The starting design is a nanobody that sits against a largely helical surface of a phasin domain-containing protein from Phyllobacterium, touching it with all three CDR loops.

Target sequence: MAIDWITTLQEQADFATQIAEDVNQTLDLPDLTPGQASRLYRTVEQGAQTFDRIIDEMEQHDLDVSLTAAAETIADVWTNLSVATANKVRVLQGLAPIEFPRSKDEA

Starting nanobody: QLQLVESGGGLVQAGGSMRLSCAASGFGLILEMGWHRQAPGKQRELVAKITLFSIDYDDSVKGRFTISRDNTKNTVYLQMNSLKVEDTAVYYCAAFPVLSPDGDPYWGQGTQVTVSS

Folding the sequences together gives this model.
């Protein structure tokens, strides 16, 4: 059975967008505890790992550039969420936030 | 205004079908929702759960019950097919929000499901 990559990526984009909205609203809460932030971070990491498996599957197929570019955009959403949640945990533990620059050297 | 509102339940003949729903409001991001059941004189047991990334079923309901979650992630459904007398229990909705103070789930009031032979 062939995978419908267009539909798959659209569903993943919608899901990542919904999660990003919910995560960002949660990160803005004034009474967030380190434990709650840690749960959020672990959840975001599970999402990133789940999407990484989809990217790995795509790379085994000769897909066109537009699908690959769409997948990278979704991966960037997960990366930004991972950075934001990790830094929230650090700040709530009394540590300074750190920058996690991408290998593409984008500022 | 934290709310977990269960609906569905009631009396059904063996072999029949029933759909439960549970709507959560006021919890923020909910990491996991699910259904547990408690038959008379027994401990509450997991029936089905759905996280953001996975679904898990008790072996006794696999192939007969289906859990699903809406796009908002705040409502969960349990479609119960091929019901057996053994499925008679109070069914409780559970929600595990990221903001849970101690990591404990929140519980609904429960809804009775009675399967008659």
């Amino acid at each position: 059975m062939a995978i419908d990559w267009i539909t798959t990526l659209q569903e993943q984009a919608d899901f990542a967008t919904q999660i990003a909205e919910d995560v960002n609203q949660t990160l803005d809460l004034p009474d967030l505890t380190p434990g709650q932030a840690s749960r959020l971070y672990r959840t975001v990491e599970q999402g990133a790992q789940t999407f990484d498996r989809i990217i790995d599957e795509m790379e085994q197929h000769d897909l066109d550039v537009s699908l690959t570019a769409a997948a990278e955009t979704i991966a960037d959403v997960w990366t930004n969420l991972s950075v934001a949640t990790a830094n929230k945990v650090r700040v709530l533990q009394g540590l300074a936030p750190i920058e996690f620059p991408r290998s593409k050297d984008e500022a | 205004q934290l709310q977990l509102v269960e609906s569905g339940g009631g009396l059904v003949q063996a072999g029949g079908s029933m759909r439960l729903s549970c709507a959560a409001s006021g919890f923020g991001l909910i990491l996991e929702m699910g259904w547990h059941r408690q038959a008379p004189g027994k401990q509450r047991e997991l029936v089905a759960k759905i996280t953001l990334f996975s679904i898990d079923y008790d072996d006794s309901v696999k192939g007969r019950f289906t859990i699903s979650r809406d796009n908002t992630k705040n409502t969960v459904y349990l479609q119960m097919n091929s019901l057996k007398v053994e499925d008679t229990a109070v069914y409780y909705c559970a929600a595990f929000p990221v903001l849970s103070p101690d990591g404990d789930p929140y519980w609904g009031q429960g809804t009775q499901v009675t399967v008659s032979s």

Numbering is sequential along each chain, with no antibody scheme. In CDR1, binder L29 rests on target D22, and L31 on target T43. In CDR2, L52 meets target I19, while F53 lies against target F15, T43, Q46 and G47. In CDR3, V98 touches target L40, and L99 the target's own L29. Backbone hydrogen bonds tie V98 and S100 to target R39, and L99 to target Q36.

Every structure and effect here is a prediction, and nothing comes from a binding measurement. Each variant is made from, and compared with, the best design so far, called the template.

## Variant 1: F96Y, L99G, P101S

What happens when CDR3 takes F96Y, L99G and P101S together?

Result: Predicted binding is sharply reduced, and no reliable pose emerges. Glycine removes the side chain that rests on target L29, whereas binder F96 and P101 only graze the target to begin with. Gaining a glycine and losing a proline may also loosen the loop, but the mutations cannot be judged separately.

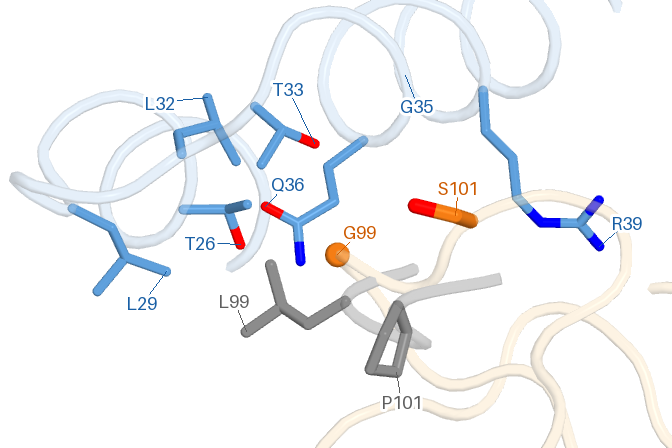
L99G and P101S near target L29, Q36 and R39, with old side chains gray, new ones orange and target residues blue. Dashes in these pictures mark polar contacts in a single prediction; the description keeps to bonds found in a majority of the models.

## Variant 2: V98W

How does a larger side chain in CDR3, V98W, fare?

Result: It is predicted to destabilize the complex severely. Valine fits against target L40 while its backbone bonds to target R39. With tryptophan the nanobody has no clear placement, which suggests too little room for an indole ring.

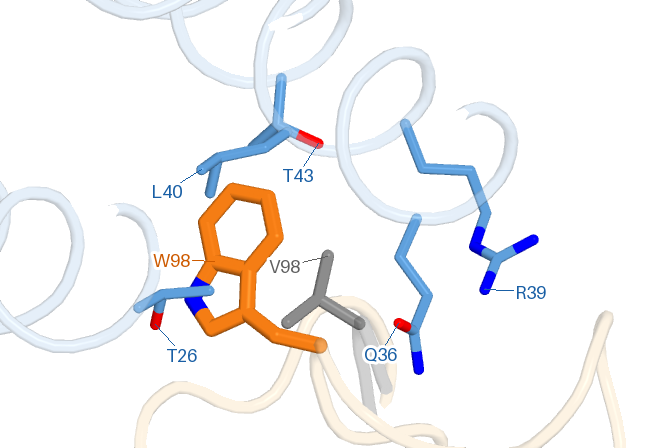
V98W among target T26, Q36, R39, L40 and T43.

## Variant 3: L29F

What does an aromatic ring do in CDR1, through L29F?

Result: Predicted binding is improved, and L29F enters the template. Leucine leans on target D22; phenylalanine keeps that contact and also reaches target I19 and L40. Covering these hydrophobic side chains probably supplies the gain.

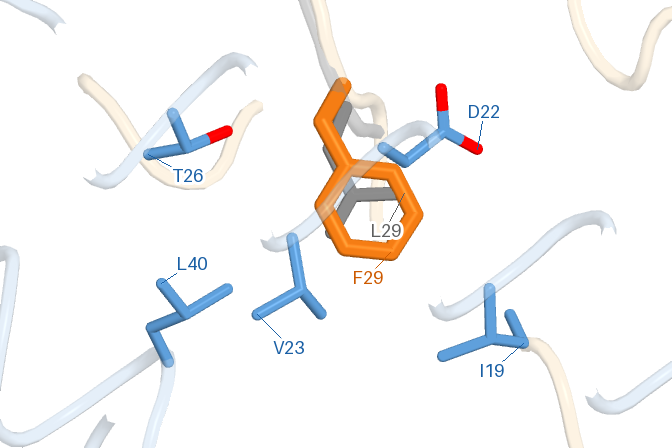
Binder L29F beside target I19, D22, V23 and L40.

## Variant 4: F53I

What if CDR2 trades a ring for a branched chain, with F53I?

Result: The variant underperforms badly in silico. The phenylalanine spans target F15, T43, Q46 and G47, and its replacement leaves no dependable pose. Isoleucine branches close to the backbone and may fit poorly with the rest of the binder as it stands.

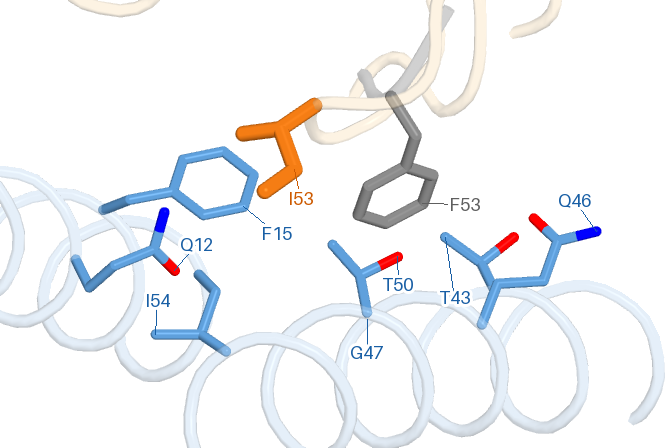
F53I with target F15, T43, Q46 and G47.

## Variant 5: F53M

And a flexible, unbranched chain at the same place, F53M?

Result: The predicted effect is negative. Methionine keeps target F15 and G47 and exchanges T43 and Q46 for target T50, F51 and W78. Binder F29, L31 and T51 add contacts too, but V98 loses its packing and backbone hydrogen bond with target R39. That cost in CDR3 may outweigh the new packing.

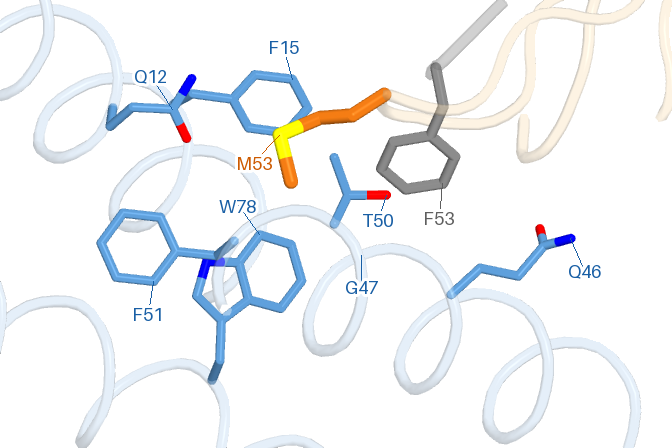
F53M with target F15, G47, T50, F51 and W78.

## Variant 6: F53I, L99I, S100L

How does F53I behave alongside L99I and S100L in CDR3?

Result: The combination is predicted to diminish binding greatly. In the template, L99 and S100 make backbone hydrogen bonds to target Q36 and R39; the variant has no trustworthy pose to compare. F53I alone already does this, so the share of the CDR3 mutations is unknown.

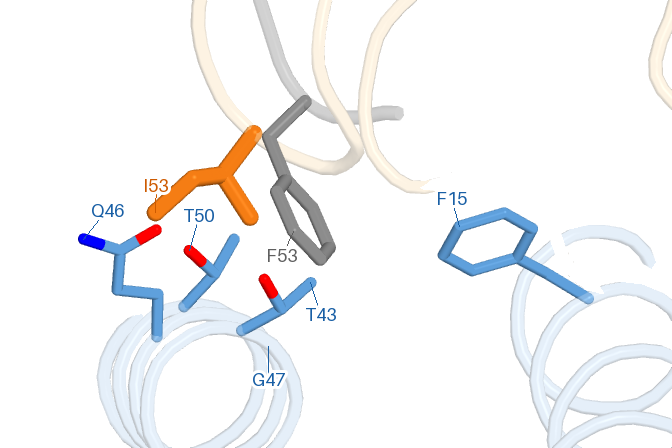
The F53I mutation of this variant, near target F15, T43 and T50.

## Variant 7: F53I, S54T

What comes of pairing F53I with its neighbor S54T?

Result: Predicted binding is strongly reduced. There is a pose this time, but of the ring's former partners I53 retains only target F15. Binder T54, like the serine, finds no lasting contact. Binder L52 gains target T43, and V98 trades packing on target R39 for T26, apparently too little compensation.

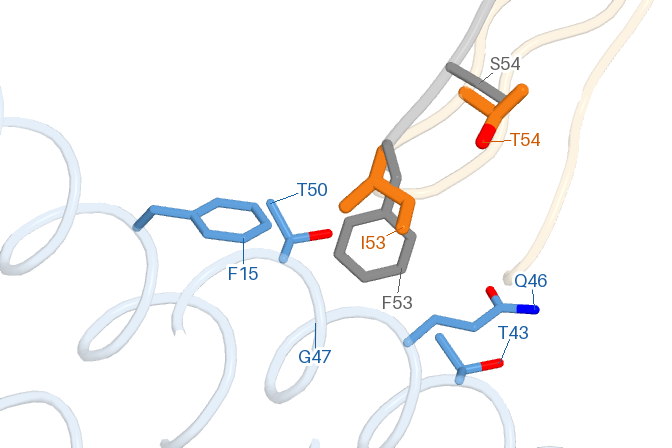
F53I and S54T facing target F15, Q46, G47 and T50.

## Variant 8: L99D, S100T

Suppose CDR3 receives L99D and S100T: what follows?

Result: The predicted effect is strongly negative, with no settled binding mode. Aspartate puts a charge where leucine lies against target L29 and Q36, which is plausibly costly. Threonine could also disturb the backbone bond to target R39, so neither mutation takes the blame alone.

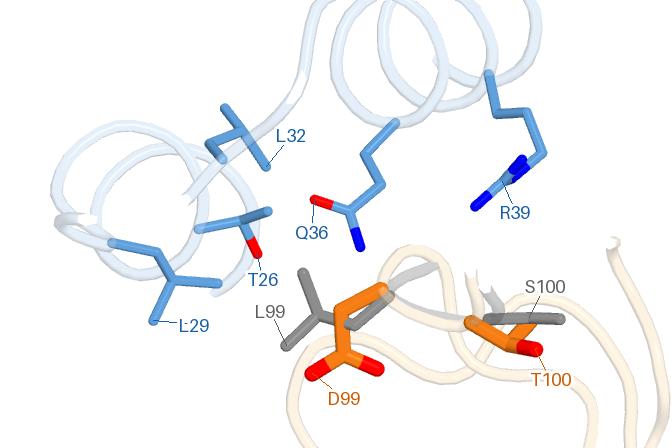
L99D and S100T near target L29, L32, Q36 and R39.

## Variant 9: F29L, P101D, D102K

What if F29L restores the CDR1 leucine while P101D and D102K rearrange charge in CDR3?

Result: This variant underperforms the template by a wide margin in silico. Binder L29 keeps target D22 but gives up I19 and L40, and binder F96 leaves target R39. Position 101 still has no steady partner, and 102 still only brushes target R39. Losing the ring likely explains part of the drop; the contacts reveal little about the charges.

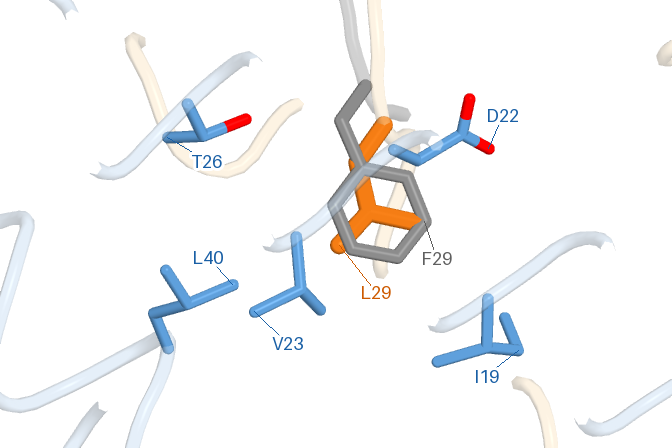
Binder F29L beside target I19, D22 and L40.

## Variant 10: F29Y, D102Y

How do tyrosines in CDR1 and CDR3, F29Y and D102Y, work out?

Result: Together they are predicted to destabilize the complex greatly, and the pose becomes uncertain. Binder D102 is peripheral, while F29 sits against target I19, D22 and L40. That makes position 29 the likelier cause, though this pair cannot establish it.

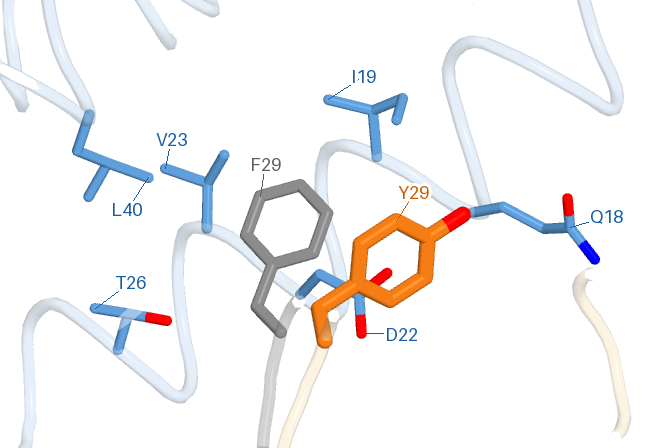
F29Y laid onto the template's pose, near target I19, D22, V23 and L40.

## Variant 11: L31Y, F53N, F96W

What about one mutation in each loop: L31Y, F53N and F96W?

Result: Predicted binding is much reduced. Y31 keeps leucine's contacts with target R39 and T43, but W96 and V98 no longer pack against that arginine. N53 touches target Q46 and hydrogen-bonds to Q49, abandoning target F15, T43 and G47. Although binder L52 picks up target F15 and T43, the new polar bond seems a poor exchange for the lost packing.

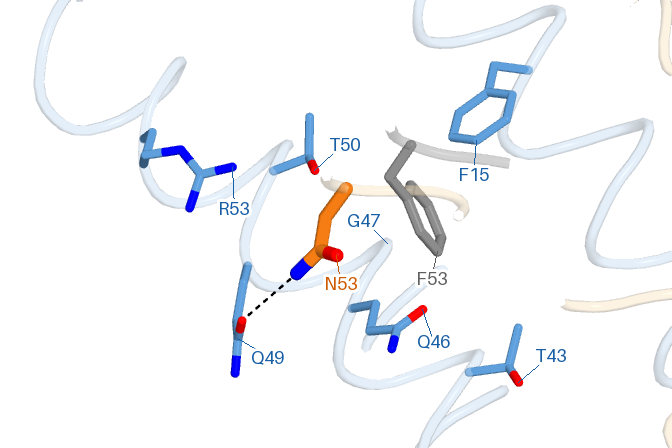
F53N with target F15, Q46, G47 and Q49.

## Variant 12: F29Y

What does F29Y do by itself?

Result: It is predicted to diminish binding steeply, again without a credible pose. The only addition is a hydroxyl, on a ring that lies against target I19, D22 and L40. Presumably it is crowded there, or buried without a hydrogen-bond partner. This mutation is enough to account for variant 10.

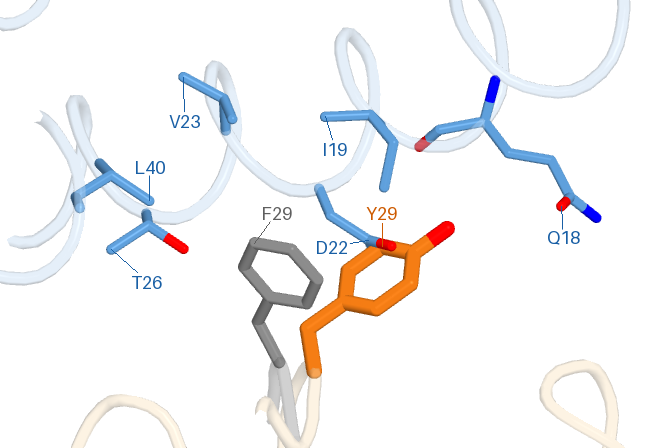
F29Y alone, superimposed on the template's pose beside target I19, D22 and L40.

## Variant 13: T51E, F53I

Where does the CDR2 pair T51E and F53I lead?

Result: Predicted binding is essentially unchanged, and the template stays. Binder T51 has no steady contact, but E51 hydrogen-bonds to target Q46, and I53 now nestles against target F15, G47, T50, F51 and W78. Set beside variant 4, this shows T51E offsetting the predicted cost of isoleucine.

Other shifts appear to cancel out. Binder F29, L31 and L52 gain target V23, L40 and T43 respectively, while F29 loses target I19 and L40, and V98 its bond to target R39.

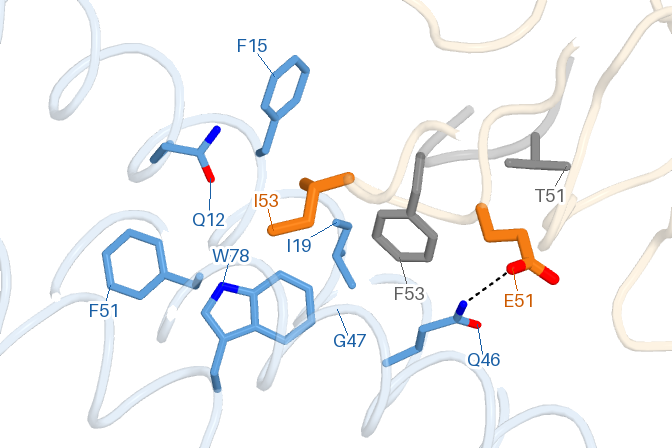
T51E and F53I with target F15, Q46, F51 and W78.

## Variant 14: F53I, S54T, P105L

What happens when F53I and S54T are joined by P105L in CDR3?

Result: The trio is predicted to boost binding, and all three join the template. I53 reaches target F15, G47, T50, F51 and W78. Where serine makes no steady contact, T54 rests on target Q46 and hydrogen-bonds to T50. Binder T51 and L52 gain target Q46 and T43, F29 shifts from target I19 and L40 to V23, and L31 releases target R39.

Only P105L separates this from variant 7, so it is decisive in this setting. Yet neither proline nor leucine holds on to the target. An indirect effect on loop shape is possible, but the contacts do not explain it.

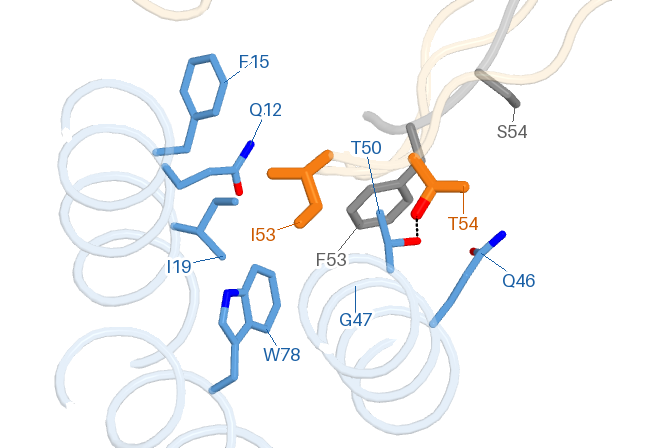
F53I and S54T among target F15, Q46, T50 and W78.

## Variant 15: T51E, F96L

How does this template respond to T51E in CDR2 and F96L in CDR3?

Result: The variant outperforms it in silico and becomes the template. E51 only skims target T43 and Q46, where threonine packs against Q46, and L96 lacks phenylalanine's contact with target R39. Binder L31 does gain target L40. These changes offer no clear explanation, and neither mutation can be credited alone.

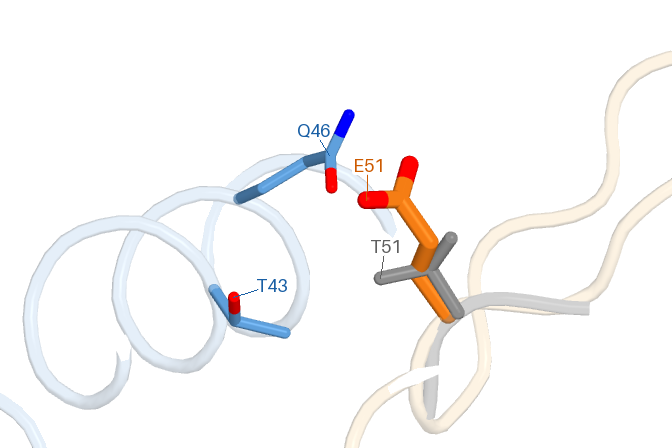
Binder T51E next to target T43 and Q46.

## Variant 16: L52W, D102Y, G103E

What follows from L52W in CDR2, with D102Y and G103E in CDR3?

Result: The predicted effect is large and negative, leaving no convincing pose. L52 is by now surrounded by target I19, T43, V44 and W78, whereas binder D102 and G103 merely graze target R39. Tryptophan may overfill that space, although the CDR3 mutations could contribute.

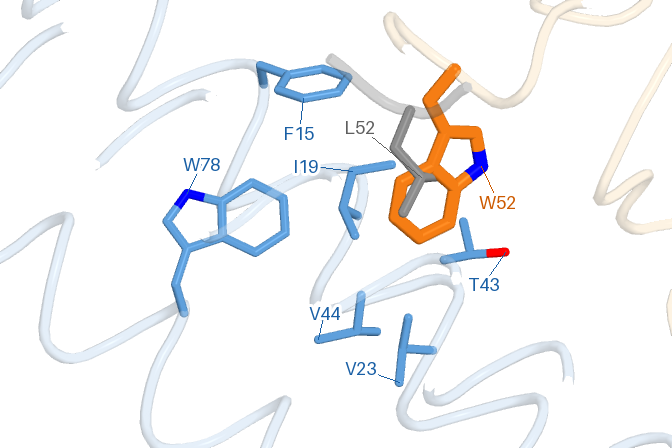
L52W amid target I19, T43, V44 and W78.

## Variant 17: F29L, E51T, T54S

What if F29L, E51T and T54S return three positions to their starting residues?

Result: Predicted binding is greatly reduced, and the nanobody cannot be placed reliably. The mutations remove the ring lying on target D22, V23 and L40, the glutamate near target Q46, and the threonine that engages target Q46 and T50. Serine keeps a hydroxyl but lacks the methyl that may position it. The individual costs remain unresolved.

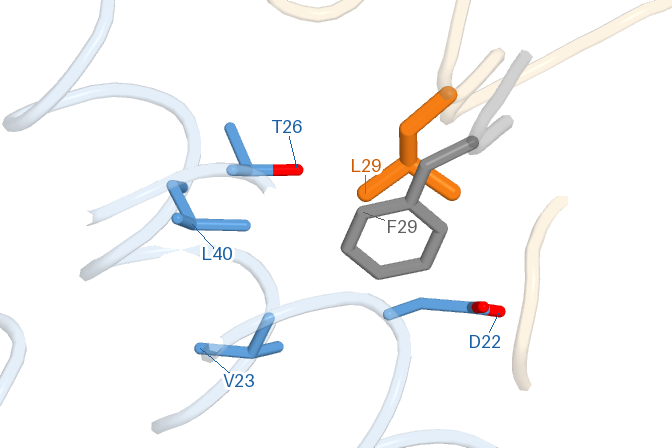
Binder F29L near target D22, V23, T26 and L40.

## What the target wants

The best design is variant 15, which carries L29F, T51E, F53I, S54T, F96L and P105L. It far outperforms the starting nanobody in silico, and its interface is predicted with confidence.

Final nanobody: QLQLVESGGGLVQAGGSMRLSCAASGFGFILEMGWHRQAPGKQRELVAKIELITIDYDDSVKGRFTISRDNTKNTVYLQMNSLKVEDTAVYYCAALPVLSPDGDLYWGQGTQVTVSS

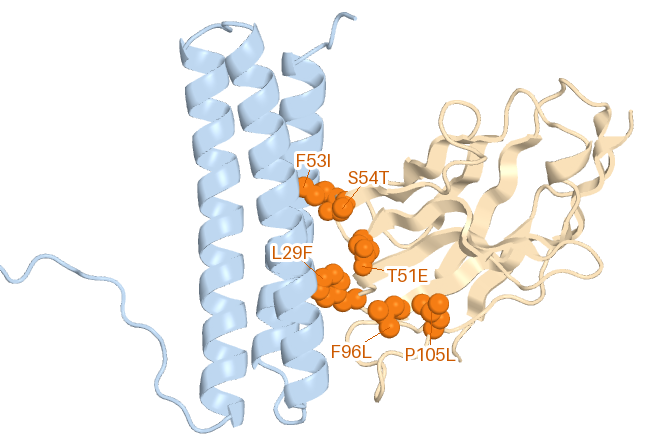
The whole final complex, with the target pale blue, the binder pale orange and side chains that differ from the start as orange spheres.

The predictions favor closely fitted hydrophobic side chains along the target's helices. In CDR1, that means phenylalanine at 29 against target D22, V23 and L40, with leucine at 31 on target R39, L40 and T43. In CDR2, leucine at 52 meets target I19, T43, V44 and W78, isoleucine at 53 reaches the target's aromatic F15, F51 and W78, and threonine at 54 bonds to target T50. The isoleucine depends on context: it is tolerated with T51E and favorable with S54T plus P105L.

In CDR3, the predictions favor keeping V98 on target T26 and L40, L99 on target L29, and the backbone bonds from L99 and S100 to target Q36 and R39. The framework adds a backbone hydrogen bond from N71 to target Q18 and a salt bridge from K73 to target D22, though no variant tests either.

The clearest things to avoid are tyrosine at binder position 29 and tryptophan at 98. Tryptophan at 52, asparagine at 53, and glycine or aspartate at 99 also look unfavorable, on evidence from combined mutations only. Added contacts do not always improve predicted binding, and a residue away from the interface can matter, so each mutation is best judged together with the loops around it.